Phe43 is an aromatic residue exposed on a helix of the target, an HTH araC/xylS-type domain-containing protein from Eubacteriales. The binder is an antibody Fv whose heavy- and light-chain residues carry the prefixes H: and L:, while target residues have none. Numbering runs sequentially along each chain and follows no antibody scheme. All structures and binding effects here are inferred by computation, not observed in experiments.

Target sequence: MPREKEAYRDNLEALKSFLHGKYKDNRHLMTIKDVCEYLGRSFDYVQKHYNIDKKGISIETFARNLS

Starting design: VH: QVQLQESGPGLVKPSETLSLTCTVSGGSSDFDSGSFGWIRQPPGKGLEWIGSIYLSDYTEYNPSLKSRVTISVDTSKNQFSLKMNSMTAADTAVYYCARGRDDDDDDDDDSSPGGLAYWGQGTLVTVSS VL: QSALTQPPSVSGAPGQRVAISCTGSSANISGENDVHWYQQLPRTAPKLLIYGNSKRPSGVPDRFSGSQSGTSASLVITGLQPEDEADYFCQSHDSALRARVFGTGTKVTVL

Here is the predicted structure of the unmutated complex.
């Protein structure tokens, strides 16, 4: 249980840092392009393995998926 | 039914830039929800993926061509385009535009992205002086 | 960028079974990378024949089937017919290179 909460928190903080580094703001929404760049994976991979709306995904939801 | 048609010059001089356009018609031409790509085939040879544009603005390119290729969308004209710089004789090929499957399929428990369900008829581009 | 490896040609008599291999690497054919197949009749555009390793689009006869195991995929044609004489291409993607990749192509000849 503690490791699962730490993984979520670590993933969420990594995603916040990624978006802040790229956009210089505190946004919480990733486009599918942002997800592809964060993971270093193709669009086909991301589309197959993640449920991402064409409007994007919140970092909270994505951090949960990564955990 | 979705239809795609390539248009552009059939002859390009060495070192010049190829510009091709694919017009999407019939049914929905929703660039915001699909994948659209360019593929080429030298005469008598196999298929080579050039690049794709996803969701109208995200592009991925064949790494061997990336430095000289641009794919873009004009949603007001229902078109997407290929621009390829620095053409040589090795670029002589039939150029196809294509579109991925709709993700509303009956078998949609697992996504199966990347299959190109719709193709244009192809246009031959010859690079010669 | 490497292509997926296919035999240059296979042949069979009408009614026979032929199989076409598509060999890649863990980077482009795995349980996480779908393989698609295209039929290209002479002087025509490719047509999607199999997608998602084994699924058939509407209108494709069930004598065409696909499978994937390890770093390879296979297209099988049973009940071979003269109209099956065509070129066949597999296609997958390399998720790390962010690139789609086609196989080298196989000519099917009906004897």
């Amino acid at each position: 249980m503690p490791r699962e909460k730490e993984a979520y928190r670590d993933n969420l903080e990594a995603l916040k840092s990624f978006l802040h580094g790229k956009y210089k703001d505190n946004r919480h929404l990733m486009t599918i392009k942002d997800v592809c760049e964060y993971l270093g994976r193709s669009f086909d991979y991301v589309q197959k393995h993640y449920n991402i709306d064409k409007k994007g995904i919140s970092i909270e939801t994505f951090a949960r998926n990564l955990s | 039914q979705v239809q795609l048609q390539e248009s552009g010059p059939g002859l390009v001089k060495p070192s010049e830039t190829l510009s091709l356009t694919c017009t999407v018609s019939g049914g929905s031409s929703d660039f915001d929800s699909g994948s659209f790509g360019w593929i080429r085939q030298p005469p008598g040879k196999g298929l080579e993926w050039i690049g794709s544009i996803y969701l109208s603005d995200y592009t991925e390119y064949n790494p061997s061509l990336k430095s000289r290729v641009t794919i873009s969308v004009d949603t007001s004209k229902n078109q997407f385009s290929l621009k390829m710089n620095s053409m040589t004789a090795a670029d002589t090929a039939v150029y196809y535009c294509a579109r991925g499957r709709d993700d509303d399929d009956d078998d949609d428990d697992d996504s199966s992205p990347g299959g190109l369900a719709y193709w244009g008829q192809g246009t031959l581009v010859t690079v010669s002086s | 960028q490497s292509a997926l490896t296919q035999p240059p040609s296979v042949s069979g008599a009408p009614g026979q079974r032929v199989a076409i291999s598509c060999t890649g690497s863990s980077a482009n054919i795995s349980g996480e990378n779908d393989v698609h197949w295209y039929q290209q009749l002479p002087r025509t555009a490719p047509k999607l024949l199999i997608y998602g390793n084994s699924k058939r689009p509407s209108g494709v006869p069930d004598r065409f089937s696909g499978s994937q195991s390890g770093t390879s995929a296979s297209l099988v044609i049973t009940g071979l017919q003269p109209e099956d004489e065509a070129d066949y291409f597999c296609q997958s993607h390399d998720s790390a290179l962010r690139a789609r990749v086609f196989g080298t192509g196989t000519k099917v000849t009906v004897l």

The starting design is the first lead. H:Tyr54, H:Leu55, H:Tyr58 and H:Glu60 gather around Phe43. The light chain meets Arg41, Ser42, Tyr45 and His49, and forms salt bridges from L:Asp34 to Lys48 and from L:Arg100 to Asp44.

## Trial 1

With H:p.Ser35Asn and L:p.Arg98Ile together, predicted binding is reduced. Neither side chain at H:35, in CDR-H1, keeps a steady target contact. In CDR-L3, L:Arg98 lies against Arg41 and Ser42, whereas the shorter isoleucine reaches only Ser42. Nearby, L:His93 leaves Tyr45 and switches its hydrogen bond from Ser42 to Asp44, and L:Ser95 loses its backbone hydrogen bond with Ser42. This disturbed loop may explain the result, although neither replacement is tested alone. Both are discarded.

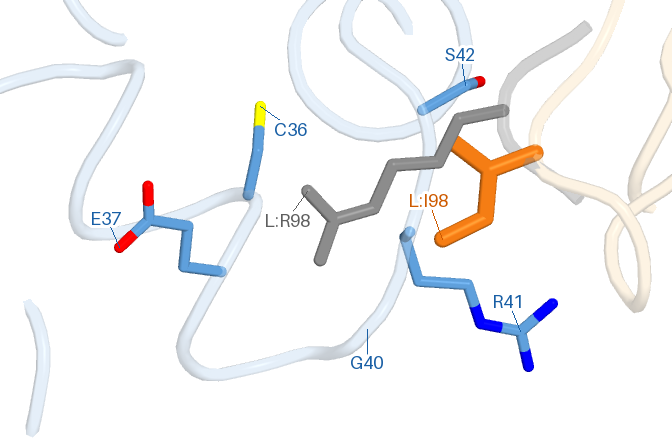
L:p.Arg98Ile near Arg41 and Ser42, with the old side chain gray, the new one orange and target residues blue. Here and below, any dashes link polar atoms that lie close in one sampled model; a bond that most other predictions lack is treated as absent in the text.

## Trial 2

The L:p.Glu32Trp variant is predicted to bind far worse. In the current lead, this CDR-L1 glutamate rests against His49 and hydrogen-bonds to it through its own backbone. The variant cannot be placed reliably on the target, so its contacts are unknown. The bulky indole may not fit this edge of the site, and glutamate stays.

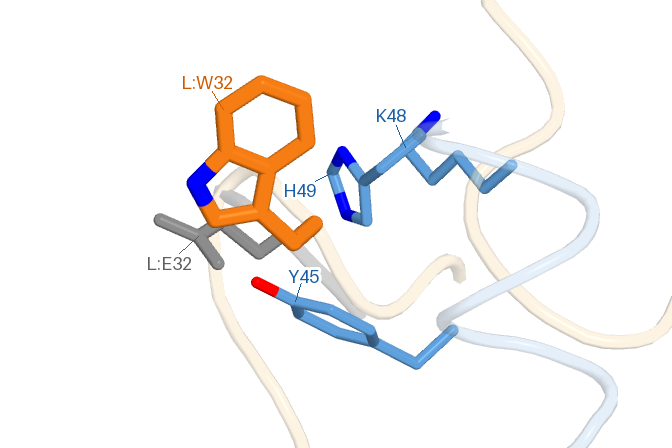
L:p.Glu32Trp overlaid on the earlier pose, with Tyr45, Lys48 and His49.

## Trial 3

Combining H:p.Tyr58Arg with L:p.Arg98Lys is expected to give a much weaker binder. H:Tyr58, in CDR-H2, spans Lys33, Cys36 and Phe43, and L:Arg98 touches Arg41 and Ser42. No dependable pose emerges for the variant. Arginine at H:58 removes a ring and could bring positive charge near Lys33, while lysine at L:98 keeps the charge but loses the flat guanidinium group. Either could be responsible, and neither is kept.

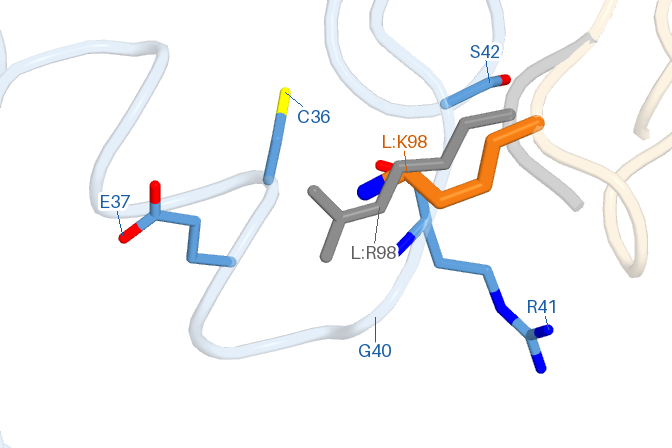
L:p.Arg98Lys overlaid on the earlier pose, near Arg41 and Ser42.

## Trial 4

H:p.Tyr58Ala alone greatly reduces predicted binding. The modelled complex is too uncertain to give new contacts, but a methyl group is unlikely to cover Lys33, Cys36 and Phe43 as tyrosine does. This single replacement suggests that the ring is an important support for the interface. The starting design remains the current lead.

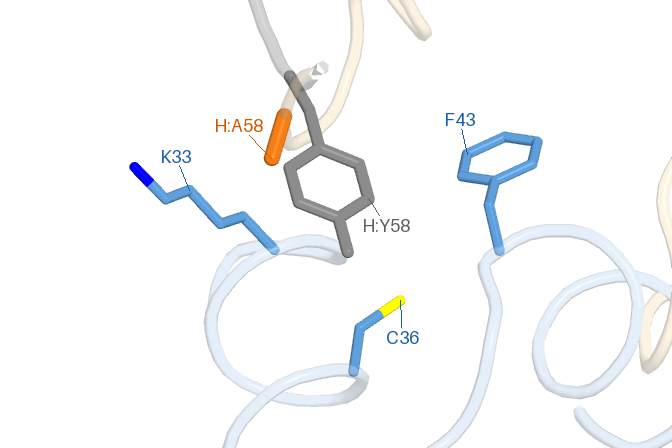
H:p.Tyr58Ala overlaid on the earlier pose, with Lys33, Cys36 and Phe43.

## Trial 5

H:p.Ser35Asn is now paired with H:p.Gly100Asp, and predicted binding is improved. Neither original residue has a steady target contact. H:Asn35 now reaches Phe43, adding to the cover around that ring. H:Asp100, in CDR-H3, sits near the like-charged Asp44, and H:Pro113 loses its contact with Asp44; neither change explains a gain.

The Phe43 contact is a plausible benefit, but asparagine does not make it in trial 1, so its effect may depend on context. Credit belongs to the pair, and both enter the current lead.

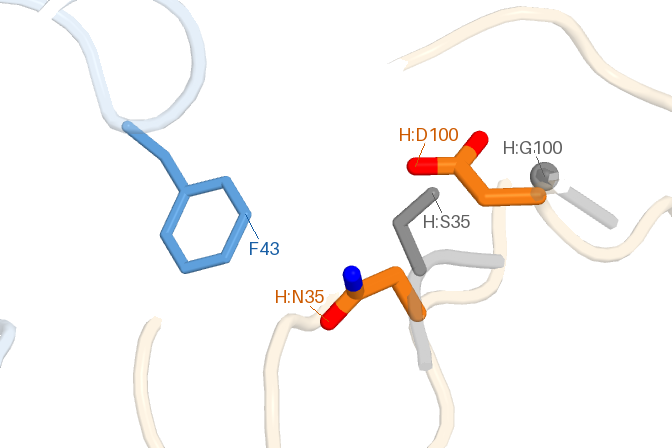
H:p.Ser35Asn and H:p.Gly100Asp, shown with Phe43.

## Trial 6

A variant carrying L:p.Arg98Asn and L:p.Arg100Asn is predicted to bind much worse. The first arginine lies along Arg41 and Ser42, and the second forms the salt bridge with Asp44. The variant has no trustworthy pose, but short, neutral asparagines can supply neither the same reach nor that charge pairing. The positive charge may matter all the more with H:Asp100 also near Asp44. Both arginines are retained.

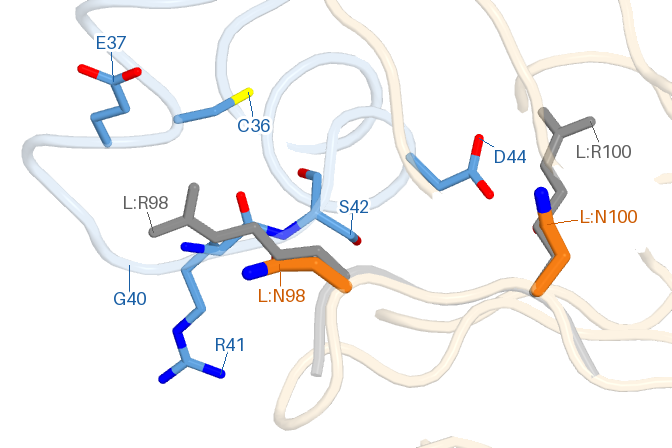
L:p.Arg98Asn and L:p.Arg100Asn overlaid on the earlier pose, with Arg41, Ser42 and Asp44.

## Trial 7

H:p.Ser33Asp with H:p.Asp104Glu is expected to make a stronger binder. H:Ser33, in CDR-H1, only grazes Lys54, whereas aspartate settles against it and offers a complementary charge. H:104, in CDR-H3, has no lasting target contact as either acid. The Lys54 contact is thus the likelier explanation, though the trial does not separate the two replacements. Both are carried forward.

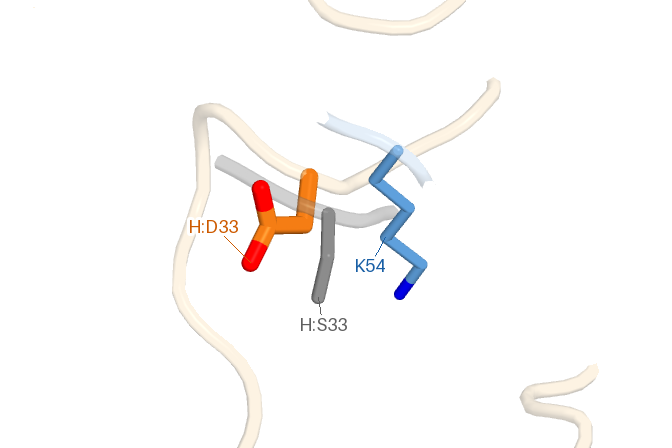
H:p.Ser33Asp beside Lys54.

## Trial 8

With H:p.Leu55Phe, predicted binding is improved. The CDR-H2 leucine touches Ile32, Phe43 and Lys54 in the current lead; phenylalanine keeps these partners and adds Asp53. Elsewhere, H:Asp30 gains a salt bridge with Lys54 and L:Glu32 gains a hydrogen bond to His49. The larger, flat side chain probably fills more of the space between the hydrophobic patch and the loop bearing Lys54. This variant becomes the current lead.

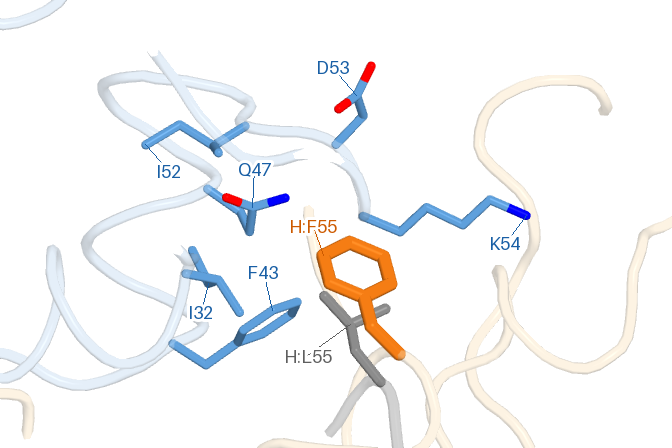
H:p.Leu55Phe among Ile32, Phe43, Asp53 and Lys54.

## Trial 9

H:p.Glu60Val and L:p.Ser95Gln together sharply reduce predicted binding. H:Glu60, in CDR-H2, lies against Ser42 and Phe43 and hydrogen-bonds to the Phe43 backbone. L:Ser95 hydrogen-bonds to Arg41, pairs backbone to backbone with Ser42 and touches Tyr45. The variant's placement is uncertain. Valine cannot form a side-chain hydrogen bond, and glutamine may crowd a close backbone approach, so either could do the harm. Neither is adopted.

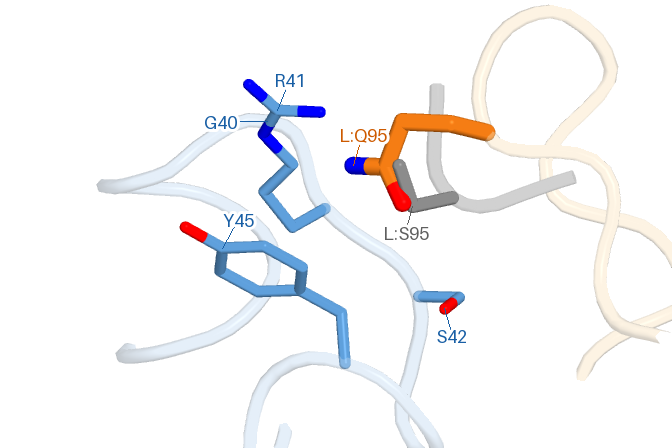
L:p.Ser95Gln overlaid on the earlier pose, with Arg41, Ser42 and Tyr45.

## Trial 10

The H:p.Asp32Arg variant is predicted to bind far worse. The CDR-H1 aspartate has only marginal contact with Lys54, and arginine finds no steady partner. However, the pose shifts, the salt bridge from H:Asp30 to Lys54 disappears, and H:Asp100 is no longer close to Asp44. Reversing a charge probably weakens the acidic patch facing Lys54, which would explain why such a peripheral residue matters. Aspartate is kept.

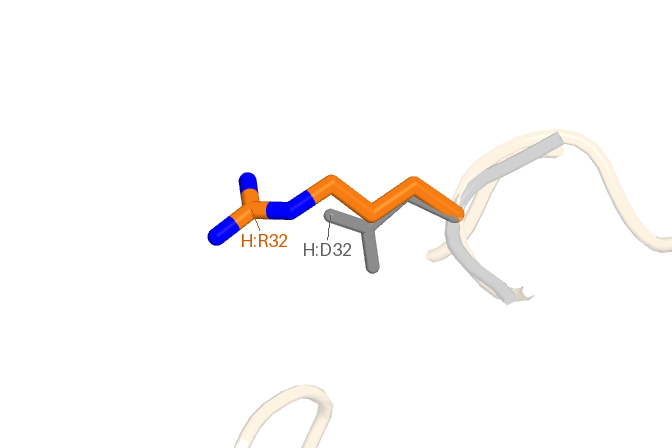
H:p.Asp32Arg with the old binder overlaid on the new pose and no target residue near enough to draw.

## Trial 11

H:p.Asp33Asn plus L:p.Ser95Arg is expected to yield a far weaker binder. In the current lead, H:Asp33 forms a salt bridge with Lys54, while L:Ser95 engages Arg41, Ser42 and Tyr45. No reliable complex is obtained for the variant. Asparagine removes the charge facing Lys54, and arginine would put bulk and like charge beside Arg41. Their separate costs are unknown, and both are dropped.

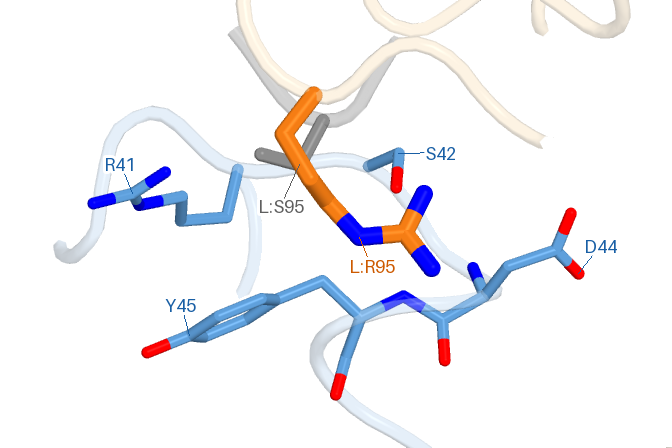
L:p.Ser95Arg overlaid on the earlier pose, with Arg41, Ser42, Asp44 and Tyr45.

## Trial 12

After H:p.Tyr54Leu, predicted binding is greatly reduced. Leucine at this CDR-H2 position still touches Phe43, as tyrosine does, but H:Tyr58 loses its own Phe43 contact. H:Tyr54 may therefore help arrange the aromatic cluster in a way that a branched aliphatic side chain does not. The current lead keeps its tyrosine.

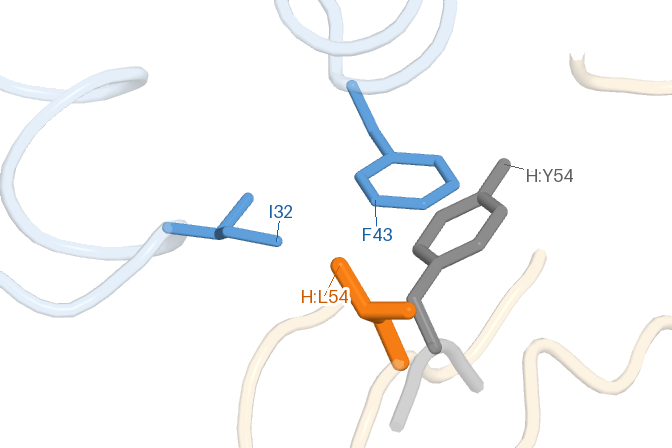
H:p.Tyr54Leu, shown with Ile32 and Phe43.

## Trial 13

With H:p.Asn35Leu and L:p.Gly31Trp, the design is predicted to bind much worse. H:Asn35 rests against Phe43, and L:Gly31, in CDR-L1, just brushes Lys48. The variant gives no pose firm enough to interpret. Leucine removes a polar amide, while tryptophan adds great bulk and restricts a flexible backbone position. Either might disrupt the fit, and both are set aside.

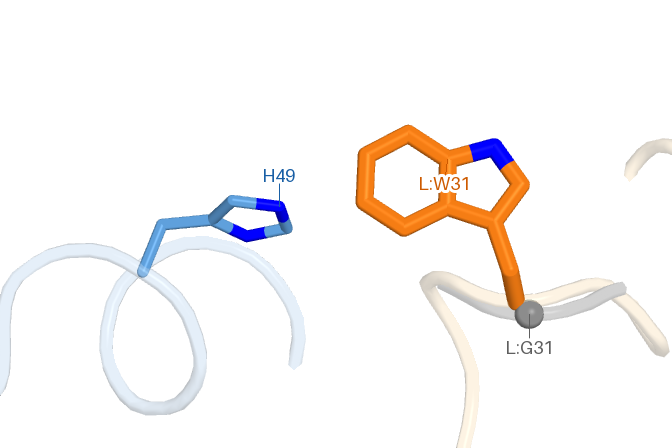
L:p.Gly31Trp overlaid on the earlier pose, near His49.

## Trial 14

L:p.Asp94Asn leaves predicted binding essentially unchanged. Both residues at this CDR-L3 position make only glancing contact with Ser42. The charge appears to matter little when the shape is preserved, and the current lead stays as it is.

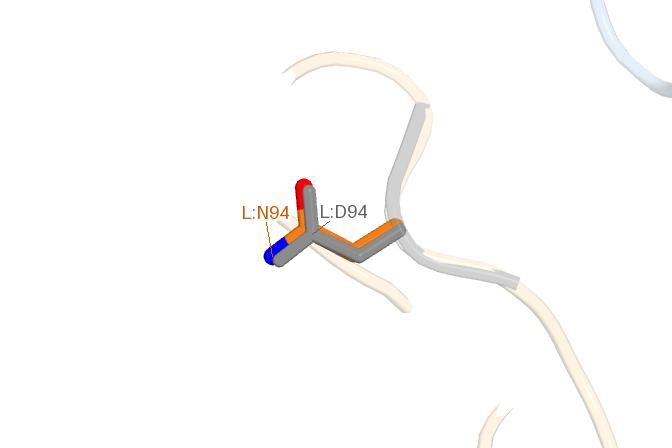
L:p.Asp94Asn, with no target residue near enough to draw.

## Trial 15

The L:p.His93Glu variant is predicted to bind about as well as the current lead. Histidine hydrogen-bonds to Ser42 and lies against Asp44 and Tyr45. Glutamate keeps the hydrogen bond and the Asp44 contact, but loses Tyr45 and brings like charge near Asp44. The retained bond may be what counts, though the contacts do not show why the drawbacks are tolerated. Histidine is retained.

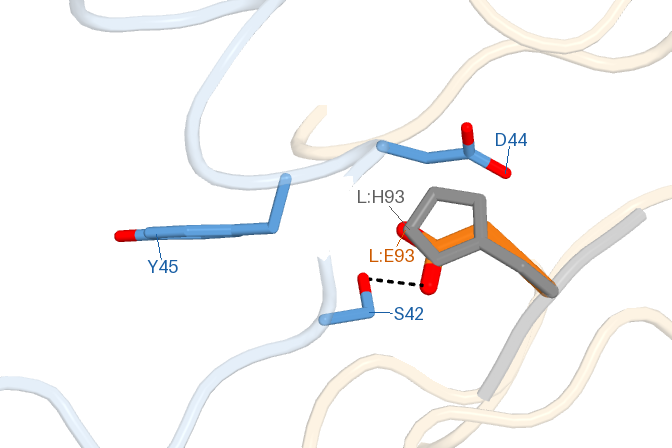
L:p.His93Glu beside Ser42, Asp44 and Tyr45.

## Final design

The best design overall comes from trial 8 and carries H:p.Ser33Asp, H:p.Ser35Asn, H:p.Leu55Phe, H:p.Gly100Asp and H:p.Asp104Glu, with the light chain unaltered. It is predicted to bind far better than the starting design, and its interface is modelled with confidence.

Final sequences: VH: QVQLQESGPGLVKPSETLSLTCTVSGGSSDFDDGNFGWIRQPPGKGLEWIGSIYFSDYTEYNPSLKSRVTISVDTSKNQFSLKMNSMTAADTAVYYCARDRDDEDDDDDDSSPGGLAYWGQGTLVTVSS VL: QSALTQPPSVSGAPGQRVAISCTGSSANISGENDVHWYQQLPRTAPKLLIYGNSKRPSGVPDRFSGSQSGTSASLVITGLQPEDEADYFCQSHDSALRARVFGTGTKVTVL

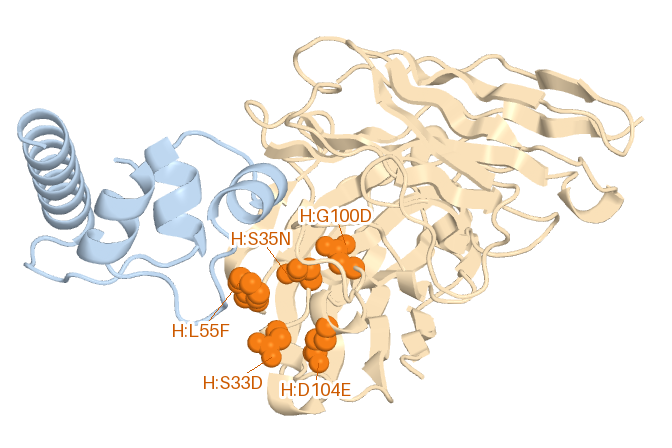
The final complex, with the target pale blue, the binder pale orange and side chains that differ from the start as orange spheres.

The predictions favor an aromatic enclosure for Phe43, built from H:Tyr54, H:Phe55 and H:Tyr58, with H:Asn35 alongside and H:Glu60 bonding to the target backbone. They also favor complementary charges: aspartates at H:30, H:32 and H:33 toward Lys54, L:Asp34 toward Lys48, and L:Arg100 toward Asp44. A small polar L:Ser95 and a long L:Arg98 appear to suit Arg41 and Ser42, although the evidence for these two, as for H:Glu60 and L:Arg100, comes from paired replacements. L:93 tolerates glutamate and L:94 asparagine, without predicted gain. The clearest things to avoid are trading the rings at H:54 or H:58 for smaller aliphatic groups, placing positive charge at H:32, and putting a side chain as bulky as tryptophan at L:32 beside His49.